Biochemist: Our target is the N-terminal domain of a ketopantoate reductase from Anaerolineae; this enzyme family uses NADPH to make pantoate, a precursor of vitamin B5. The binder is a nanobody, and both chains are numbered sequentially, not by an antibody scheme.
Target sequence: MKQDILLVGTGALATLFAARLSEAGHGVHMLGTWKKGLAELKQRGARMVDANGNERAFQVHATDDPREVGGAKFAIVLVKSWQTARVARQLKESLALDGHALTLQNGLGNLETLALDLGMGRVSMGVTTTGATLVGRAW
Starting nanobody: QVQLVESGGGLVQSGDSLRLSCTASGRTSSISLMGWYRQAPGKRRELVADIYRSGSAFYADSVKGRFTISRDNTKDTVYLQMNSLKPEDTAVYYCNARDRESGERYWGKGTQVTVSS

Folding the sequences together gives this model.
Amino acid sequence: MKQDILLVGTGALATLFAARLSEAGHGVHMLGTWKKGLAELKQRGARMVDANGNERAFQVHATDDPREVGGAKFAIVLVKSWQTARVARQLKESLALDGHALTLQNGLGNLETLALDLGMGRVSMGVTTTGATLVGRAW
Amino acid sequence: QVQLVESGGGLVQSGDSLRLSCTASGRTSSISLMGWYRQAPGKRRELVADIYRSGSAFYADSVKGRFTISRDNTKDTVYLQMNSLKPEDTAVYYCNARDRESGERYWGKGTQVTVSS
């Protein structure tokens, strides 16, 4: 079985990642703060439209309680940069001691903000470009 | 250490119901997510349903509307009510639990469910 992935954020990019990771066979747990958006994810799944216009939906877990998703071995941070400090505190509860967080957020300072709570050995930074946006739409 | 013991499997006819149960023992206080996976011969193990300690449940598309997962946190037990069974549901059903602190997964030995036409 493939490793479960914790996605922090429920915006369009996070939803696209949820759909793609679910398609690849990963269990996906999404942590967000918008109750209506979380309810939609629970009811309808992570939905995406590919370049050909075909809609696909994938069932995902969604919650606003970081303790429910505790013990995460891998987390991907996809919130806006001003939310990073809150997310770092949430990940102290959600990330396993030997877990790792990858930020794919735009902008400077996100890695450092995460590292203040998690330590530099447990966080990494990656870059997403317009390629993910061009491949599909997700909601 | 957590140990999981399943029960309730068996041979039934298409359209019948079965109820599986799984009880966790040992260091269970940090168990957050419990659920059921299944594996048919020659197939990969797949998630059937799981449930957070809060009662929030998730179902695979193939069983949604037919199966119901529930848990009793005072007994550290999870249940899977399987209604309208089909031959495609034939598999070994495994209980699974995840520790919210370590992220470790614990597995039961599995219980066979066989649905004849």
């Amino acid at each position: 079985m493939k490793q479960d992935i914790l996605l922090v954020g429920t915006g369009a990019l996070a939803t696209l990642f949820a759909a793609r990771l679910s398609e690849a066979g990963h269990g996906v747990h999404m942590l967000g703060t918008w109750k209506k958006g979380l309810a939609e994810l629970k009811q309808r799944g992570a939905r995406m439209v590919d370049a050909n216009g075909n809609e696909r939906a994938f069932q995902v877990h969604a919650t606003d309680d970081p303790r429910e998703v505790g013990g995460a071995k891998f987390a991907i941070v996809l919130v806006k940069s001003w939310q990073t400090a809150r997310v770092a505190r949430q990940l102290k509860e959600s990330l396993a001691l030997d877990g790792h967080a990858l930020t794919l957020q735009n902008g400077l300072g996100n890695l450092e903000t995460l590292a203040l709570d998690l330590g530099m050995g447990r966080v990494s930074m990656g870059v997403t470009t317009t390629g993910a946006t061009l491949v599909g739409r997700a909601w | 250490q957590v140990q999981l013991v399943e029960s309730g499997g068996g041979l039934v006819q298409s359209g019948d119901s079965l109820r599986l149960s799984c009880t966790a023992s040992g260091r269970t206080s940090s168990i957050s997510l419990m659920g059921w996976y299944r594996q048919a011969p020659g197939k990969r193990r797949e998630l059937v349903a799981d449930i957070y300690r809060s009662g929030s449940a998730f179902y695979a598309d193939s069983v949604k509307g037919r199966f119901t997962i529930s848990r009793d946190n005072t007994k550290d037990t999870v249940y899977l009510q399987m209604n309208s069974l089909k031959p495609e549901d034939t598999a070994v059903y495994y209980c699974n639990a995840r520790d919210r602190e370590s992220g470790e997964r614990y597995w039961g030995k599995g219980t066979q469910v066989t649905v004849s036409s």
What does the site look like?

Structural biologist: It is mostly polar. His29, His61 and Thr63 come from strands, Arg67, Glu68 and Val69 from a helix, and loops supply Met1, Asp4, Gln59, Val60, Asp65, Gly70, Gly71 and Lys73. So there are acids, a few bases, two histidines and small greasy patches. Nothing here has been tested at the bench: the structures and every effect on binding are a model's predictions.

Biochemist: Let's start in CDR2. The binder's Tyr52 hydrogen-bonds to the target's His29 and lies against His29, His61 and Glu68, while Ser54 hydrogen-bonds to Glu68. Is this binder improved by tryptophan in place of Tyr52 together with threonine in place of Ser54?

Structural biologist: It appears not; predicted binding worsens by a wide margin, and the template stays as it is. The model finds no pose it trusts, so I can't describe new contacts. Tryptophan is bulkier and lacks tyrosine's hydroxyl, which may cost the bond to His29, but the round doesn't separate the two mutations.

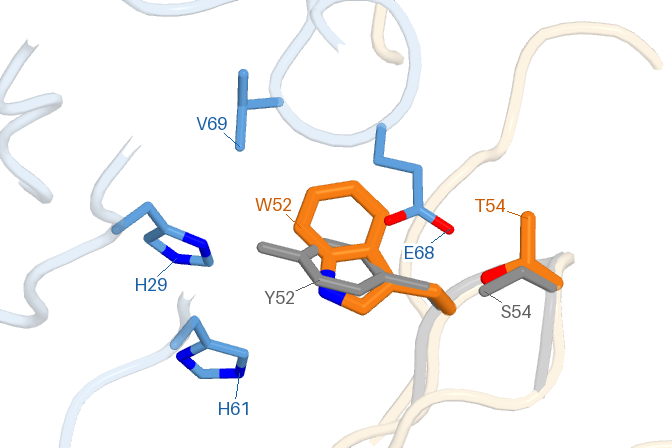
Close-up of tryptophan in place of Tyr52 and threonine in place of Ser54, laid onto the earlier pose near target His29, His61, Glu68 and Val69, with old side chains gray, new ones orange and target residues blue. In every panel, a dashed line is a polar contact in that particular model; the text goes by what most predictions agree on, which may be fewer bonds.

Biochemist: Asp50, also in CDR2, hydrogen-bonds to the target's His61 and rests against it. Arg98, in CDR3, forms a salt bridge with Asp4. What's the likely effect of glutamate in place of Asp50 plus alanine in place of Arg98?

Structural biologist: Likely a large loss in binding, so the template is unchanged. Again there is no reliable pose to read. Alanine has no charge to offer Asp4, which is a plausible cause, though the longer acid at 50 may share the blame.

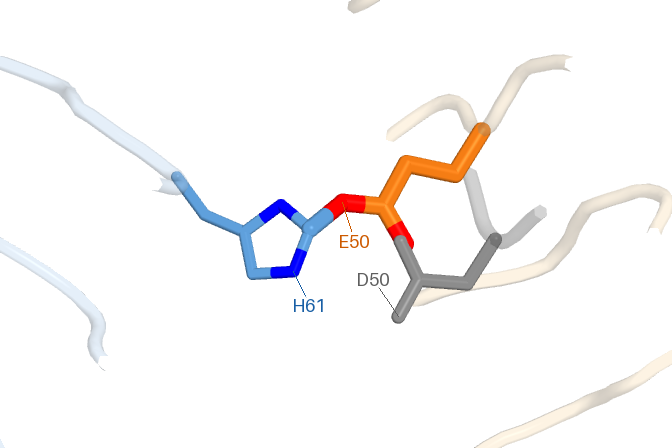
Close-up of glutamate in place of Asp50, beside target His61.

Biochemist: Now a CDR1 residue. Ser32 only grazes the target's Arg67 and Glu68, and Arg98 still pairs with Asp4. Is phenylalanine in place of Ser32, with glutamine in place of Arg98, an upgrade?

Structural biologist: No, a steep downgrade by prediction, and the template holds. The modelled pose is too uncertain to show what either newcomer touches. Glutamine is polar but uncharged, so the salt bridge to Asp4 can't form; whether the bulky phenylalanine also hurts is left open.

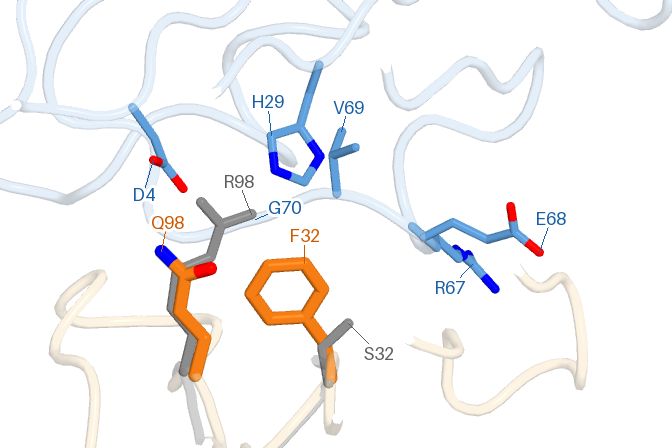
Close-up of phenylalanine in place of Ser32 and glutamine in place of Arg98, near target Asp4, His29, Arg67, Glu68, Val69 and Gly70.

Biochemist: Back to Ser54 in CDR2, with its hydrogen bond to Glu68. Is this binder improved by arginine in place of Ser54, with nothing else altered?

Structural biologist: It appears so; predicted binding is better, and this variant becomes the template. Arg54 forms a salt bridge with the target's Asp65, lies against Glu68 and hydrogen-bonds to Glu68 through its own backbone. The likely reason is charge: a positive side chain now faces two acids. As a single mutation, it earns the credit itself.

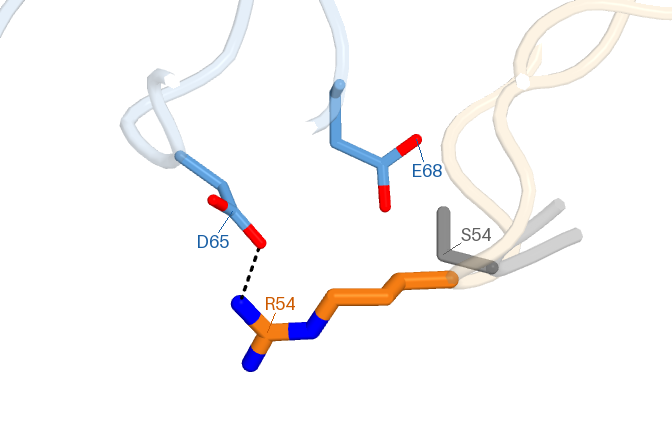
Close-up of arginine in place of Ser54, beside target Asp65 and Glu68.

Biochemist: Phe58, near the end of CDR2, covers the target's Gln59, Val60 and His61. What's the likely effect of methionine in place of Phe58 along with threonine in place of Arg98, the partner of Asp4?

Structural biologist: Likely a loss in binding, and a large one; the Arg54 template stands. No dependable pose comes out. Threonine can't supply the positive charge that faces Asp4, so that change is a reasonable suspect. Methionine is still greasy, and this pairing can't tell us whether it is tolerated.

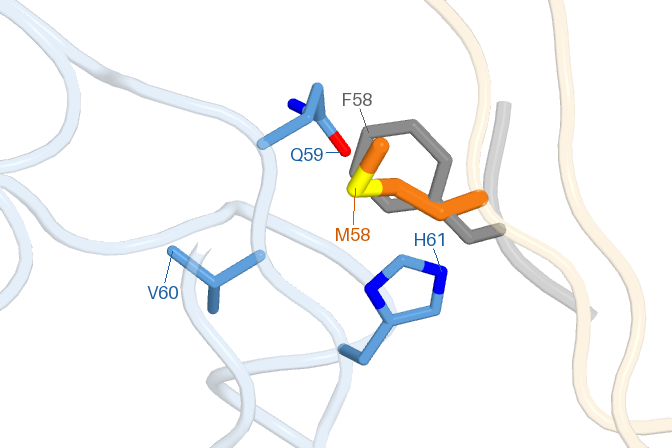
Close-up of methionine in place of Phe58, near target Gln59, Val60 and His61.

Biochemist: Gly103 sits in CDR3 and just brushes the target's Gly71. Is aspartate in place of Gly103 an upgrade?

Structural biologist: No, a marked downgrade in the predictions, so the template is kept. This time there are contacts to read. Asp103 lies against Lys73, and Ser56 gains a hydrogen bond to the backbone of Ala62, but Ser102 loses its backbone hydrogen bond to Lys73. An acid beside a lysine ought to be welcome, so the contacts don't explain so large a drop. Perhaps the loop needs glycine's flexibility.

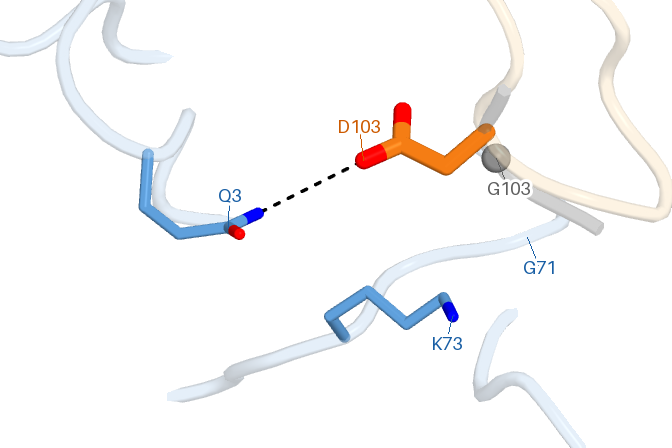
Close-up of aspartate in place of Gly103, near target Gln3, Gly71 and Lys73.

Biochemist: Tyr59 in CDR2 has only slight contact with the target's Gln59, whereas Arg105 in CDR3 makes a second salt bridge with Asp4. Is this binder improved by leucine in place of both Tyr59 and Arg105?

Structural biologist: It appears not; predicted binding falls sharply and the template remains. The model gives no trustworthy arrangement. Leucine at 105 swaps a charge for a greasy side chain opposite an acid, which probably matters, but the change at 59 came with it.

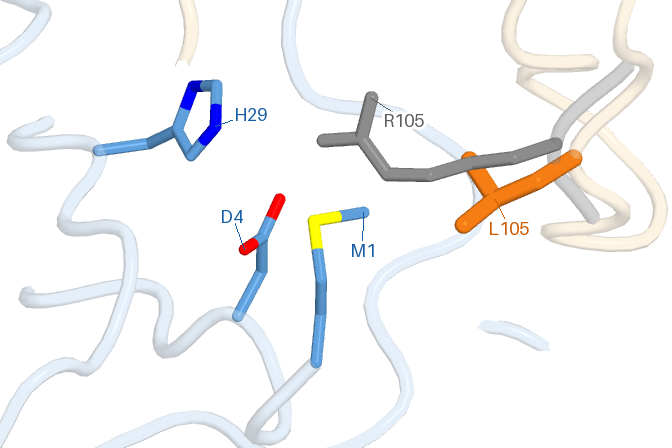
Close-up of leucine in place of Arg105, near target Met1, Asp4 and His29.

Biochemist: What's the likely effect of phenylalanine in place of Ser32 and glycine in place of Arg54? Ser32 still only skims Arg67 and Glu68, while Arg54 holds Asp65 and Glu68.

Structural biologist: Likely a severe loss in binding, and the template doesn't move. The pose can't be relied on. Glycine has no side chain to reach Asp65, so losing that salt bridge is a likely contributor. Phenylalanine at 32 has now appeared in two failing pairs, but never alone.

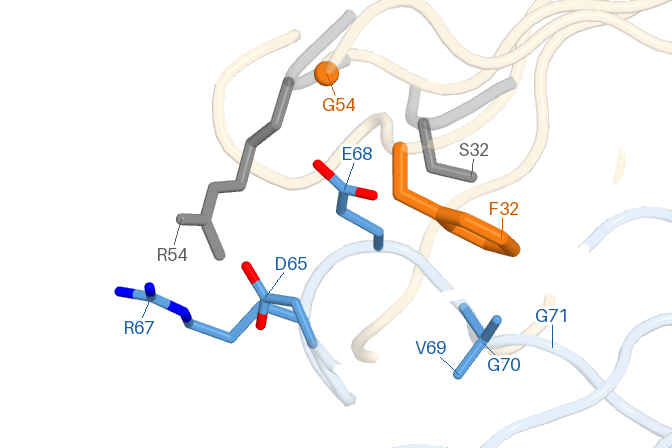
Close-up of phenylalanine in place of Ser32 and glycine in place of Arg54, near target Asp65, Arg67, Glu68, Val69, Gly70 and Gly71.

Biochemist: Take Phe58 again, lying over Gln59, Val60 and His61, and Arg105, paired with Asp4. Is histidine in place of Phe58 with leucine in place of Arg105 an upgrade?

Structural biologist: No, a downgrade, and a big one as modelled; the template is retained. No contacts can be assigned with confidence. Leucine again removes the charge facing Asp4, and histidine is more polar than phenylalanine, so either could be responsible.

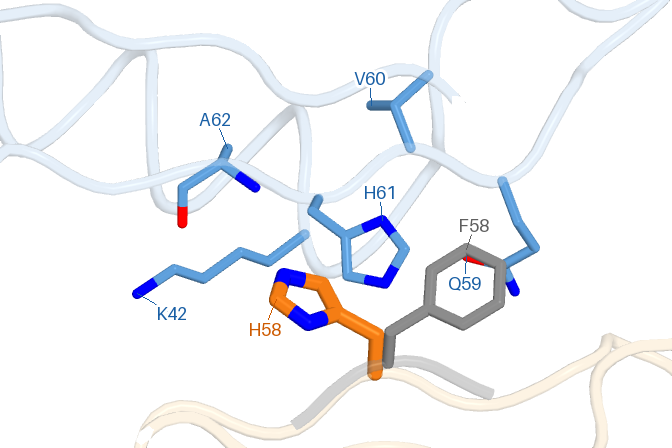
Close-up of histidine in place of Phe58, near target Lys42, Gln59, Val60, His61 and Ala62.

Biochemist: Two gentler swaps. Leu33 in CDR1 lightly touches the target's His29, and Ser102 in CDR3 makes a backbone hydrogen bond to Lys73. Is this binder improved by isoleucine in place of Leu33 and threonine in place of Ser102?

Structural biologist: It appears so; predicted binding is better, and the pair enters the template. Ile33 lightly touches both His29 and His61, and Thr102 keeps the backbone bond to Lys73. Elsewhere, Ser32 gains a hydrogen bond to the backbone of Gly70, and Glu101 gains a backbone-to-backbone one with Leu97. Both swaps are conservative, which may let the loops settle without losing contacts. The credit belongs to the pair.

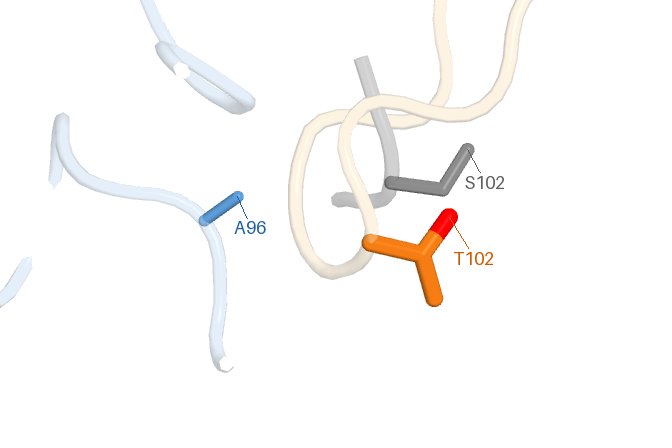
Close-up of threonine in place of Ser102, near target Ala96.

Biochemist: In this template Arg98 pairs with Asp4 and also hydrogen-bonds to the backbone of Gly70. Phe58 still covers Gln59, Val60 and His61. What's the likely effect of isoleucine in place of Phe58 plus tryptophan in place of Arg98?

Structural biologist: Likely a heavy loss in binding; the template carries on unchanged. The model can't place the complex convincingly. Tryptophan is large but uncharged, so it can't replace the salt bridge to Asp4. Isoleucine's own effect stays hidden.

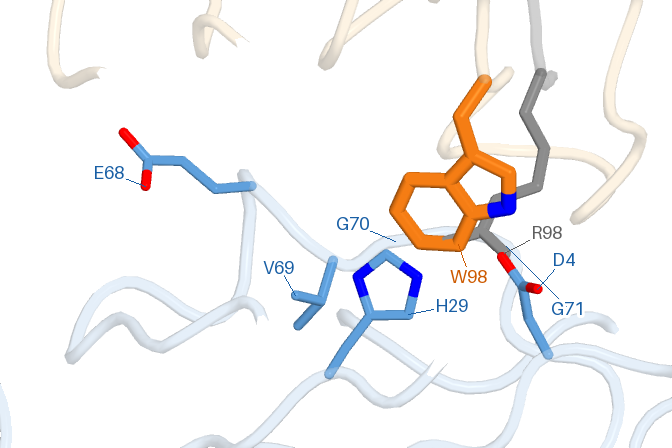
Close-up of tryptophan in place of Arg98, near target Asp4, His29, Glu68, Val69, Gly70 and Gly71.

Biochemist: Is alanine in place of both Asp50 and Arg54 an upgrade? Asp50 bonds to His61, and Arg54 to Asp65 and Glu68.

Structural biologist: No, a drastic downgrade by prediction, so the template survives. There is no credible pose to inspect. Alanine is small and uncharged, so it can offer neither the polar contact to His61 nor the salt bridge to Asp65. How the damage divides between them is unknown.

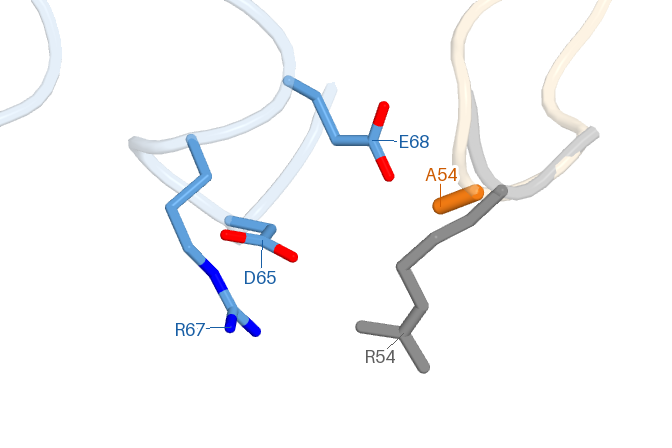
Close-up of alanine in place of Arg54, laid onto the earlier pose near target Asp65, Arg67 and Glu68.

Biochemist: Is this binder improved by serine in place of Arg54, the partner of Asp65 and Glu68, and aspartate in place of Arg105, the partner of Asp4?

Structural biologist: It appears not; predicted binding is far worse and the template stays put. Ser54 hydrogen-bonds to Glu68 through both backbone and side chain, but the bridge to Asp65 is gone. Asp105 finds no steady contact, probably because it would put one acid near another, Asp4. Tyr37 also leaves Met1, Arg53 loses its backbone bond to Glu68, and Arg98 its bond to Gly70. New hydrogen bonds from Tyr59 and Asp61 to Gln59 don't make up for it.

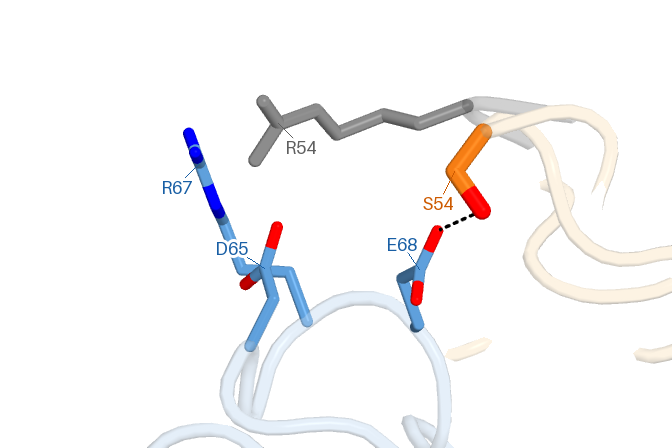
Close-up of serine in place of Arg54, near target Asp65, Arg67 and Glu68.

Biochemist: What's the likely effect of lysine in place of Arg54 and isoleucine in place of Arg98? The first arginine serves Asp65 and Glu68, the second Asp4 and the Gly70 backbone.

Structural biologist: Likely a loss in binding, plain but not drastic; the template is kept. Lys54 retains the salt bridge to Asp65 and both contacts with Glu68. Ile98 only grazes Gly70, and the hydrogen bonds from Ser32 to Gly70 and from Glu101 to Leu97 vanish. The contacts point toward the missing charge at 98, though the pair doesn't prove it.

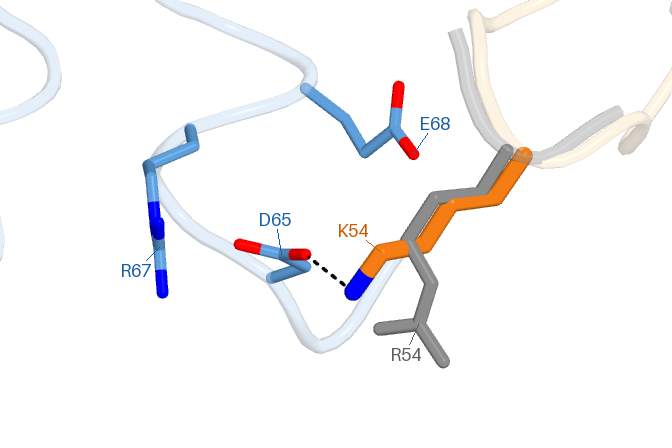
Close-up of lysine in place of Arg54, near target Asp65, Arg67 and Glu68.

Biochemist: Is leucine in place of Phe58, with tyrosine in place of Glu101, an upgrade? Phe58 covers Gln59, Val60 and His61, and Glu101 meets Leu97 backbone to backbone.

Structural biologist: Yes, an upgrade in the predictions, and both changes join the template. Leu58 covers the same three residues, and Tyr101 keeps the backbone pairing with Leu97. Ile33 now rests against His61, and Arg98 adds a hydrogen bond to the backbone of Val69. Leucine keeps position 58 greasy, which suits Val60, but the contacts don't say which mutation brings the gain.

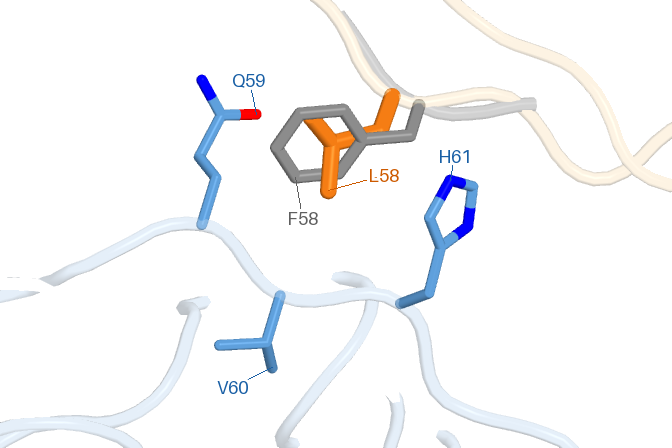
Close-up of leucine in place of Phe58, near target Gln59, Val60 and His61.

Biochemist: Tyr52 now lies against His29, His61, Thr63, Glu68 and Val69, and still hydrogen-bonds to His29. Is this binder improved by glutamine in place of Tyr52 alone?

Structural biologist: It appears not; predicted binding drops steeply and the template is untouched. No firm pose emerges. Glutamine is polar but has no aromatic ring, so it probably can't cover that much surface. With no second mutation, the loss belongs to position 52.

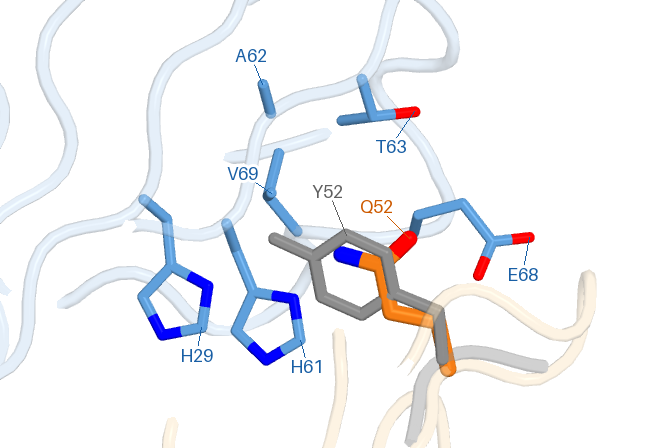
Close-up of glutamine in place of Tyr52, laid onto the earlier pose near target His29, His61, Ala62, Thr63, Glu68 and Val69.

Biochemist: What's the likely effect of glutamate in place of Leu58, which covers Gln59, Val60 and His61?

Structural biologist: Likely a very large loss in binding, so the template stands. The model offers no pose worth reading. Glutamate puts a charge where a greasy side chain lay against Val60, the probable cause. This mutation is also alone, so the loss is its own.

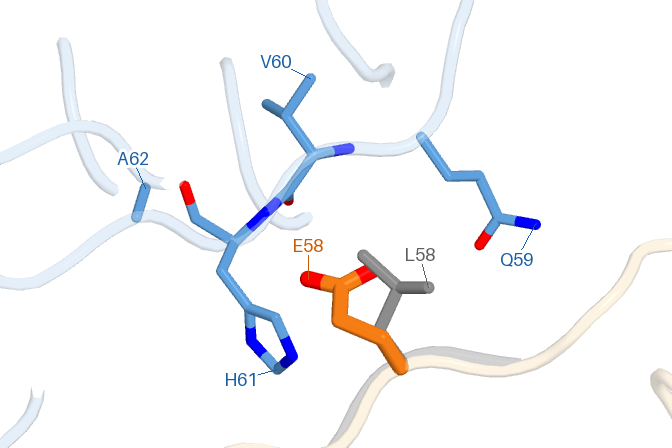
Close-up of glutamate in place of Leu58, laid onto the earlier pose near target Gln59, Val60, His61 and Ala62.

Biochemist: So which design is best overall?

Structural biologist: The current template, carrying Ile33, Arg54, Leu58, Tyr101 and Thr102. It is predicted to bind far better than the starting nanobody, with a confidently modelled interface.
Final design: QVQLVESGGGLVQSGDSLRLSCTASGRTSSISIMGWYRQAPGKRRELVADIYRRGSALYADSVKGRFTISRDNTKDTVYLQMNSLKPEDTAVYYCNARDRYTGERYWGKGTQVTVSS

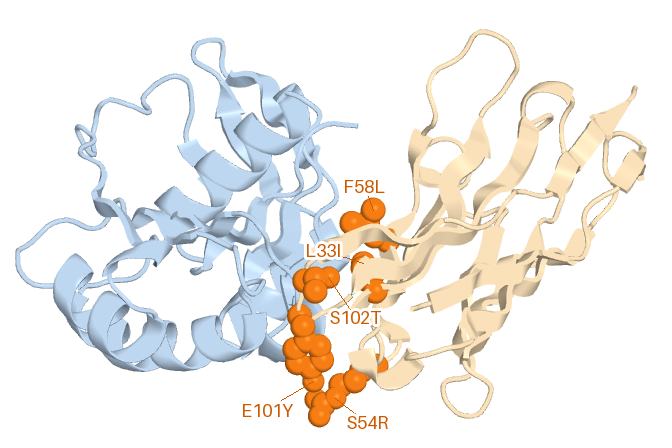
The whole final complex, with the target pale blue, the binder pale orange and the side chains that differ from the start shown as orange spheres.

Biochemist: What does this target want from a binder?

Structural biologist: The predictions favor positive charge facing its acids. At 54, arginine helps on its own by reaching Asp65 and Glu68; lysine makes the same contacts, but was tried only beside a change at 98. Arginines at 98 and 105 both face Asp4, and every round that replaces either one loses, though always with a second mutation present.

Position 52 wants tyrosine, for the histidines and the surface around them. Position 58 wants a greasy side chain: leucine sits in the best design, and glutamate alone is very costly. Keeping Asp50 for His61 looks wise, though it was never tested singly. Gly103 is best left alone, even if the contacts don't say why. Isoleucine at 33 and threonine at 102 are favored as a pair. Avoid acids at 58, 103 and probably 105, and be wary of phenylalanine at 32, which failed only in company.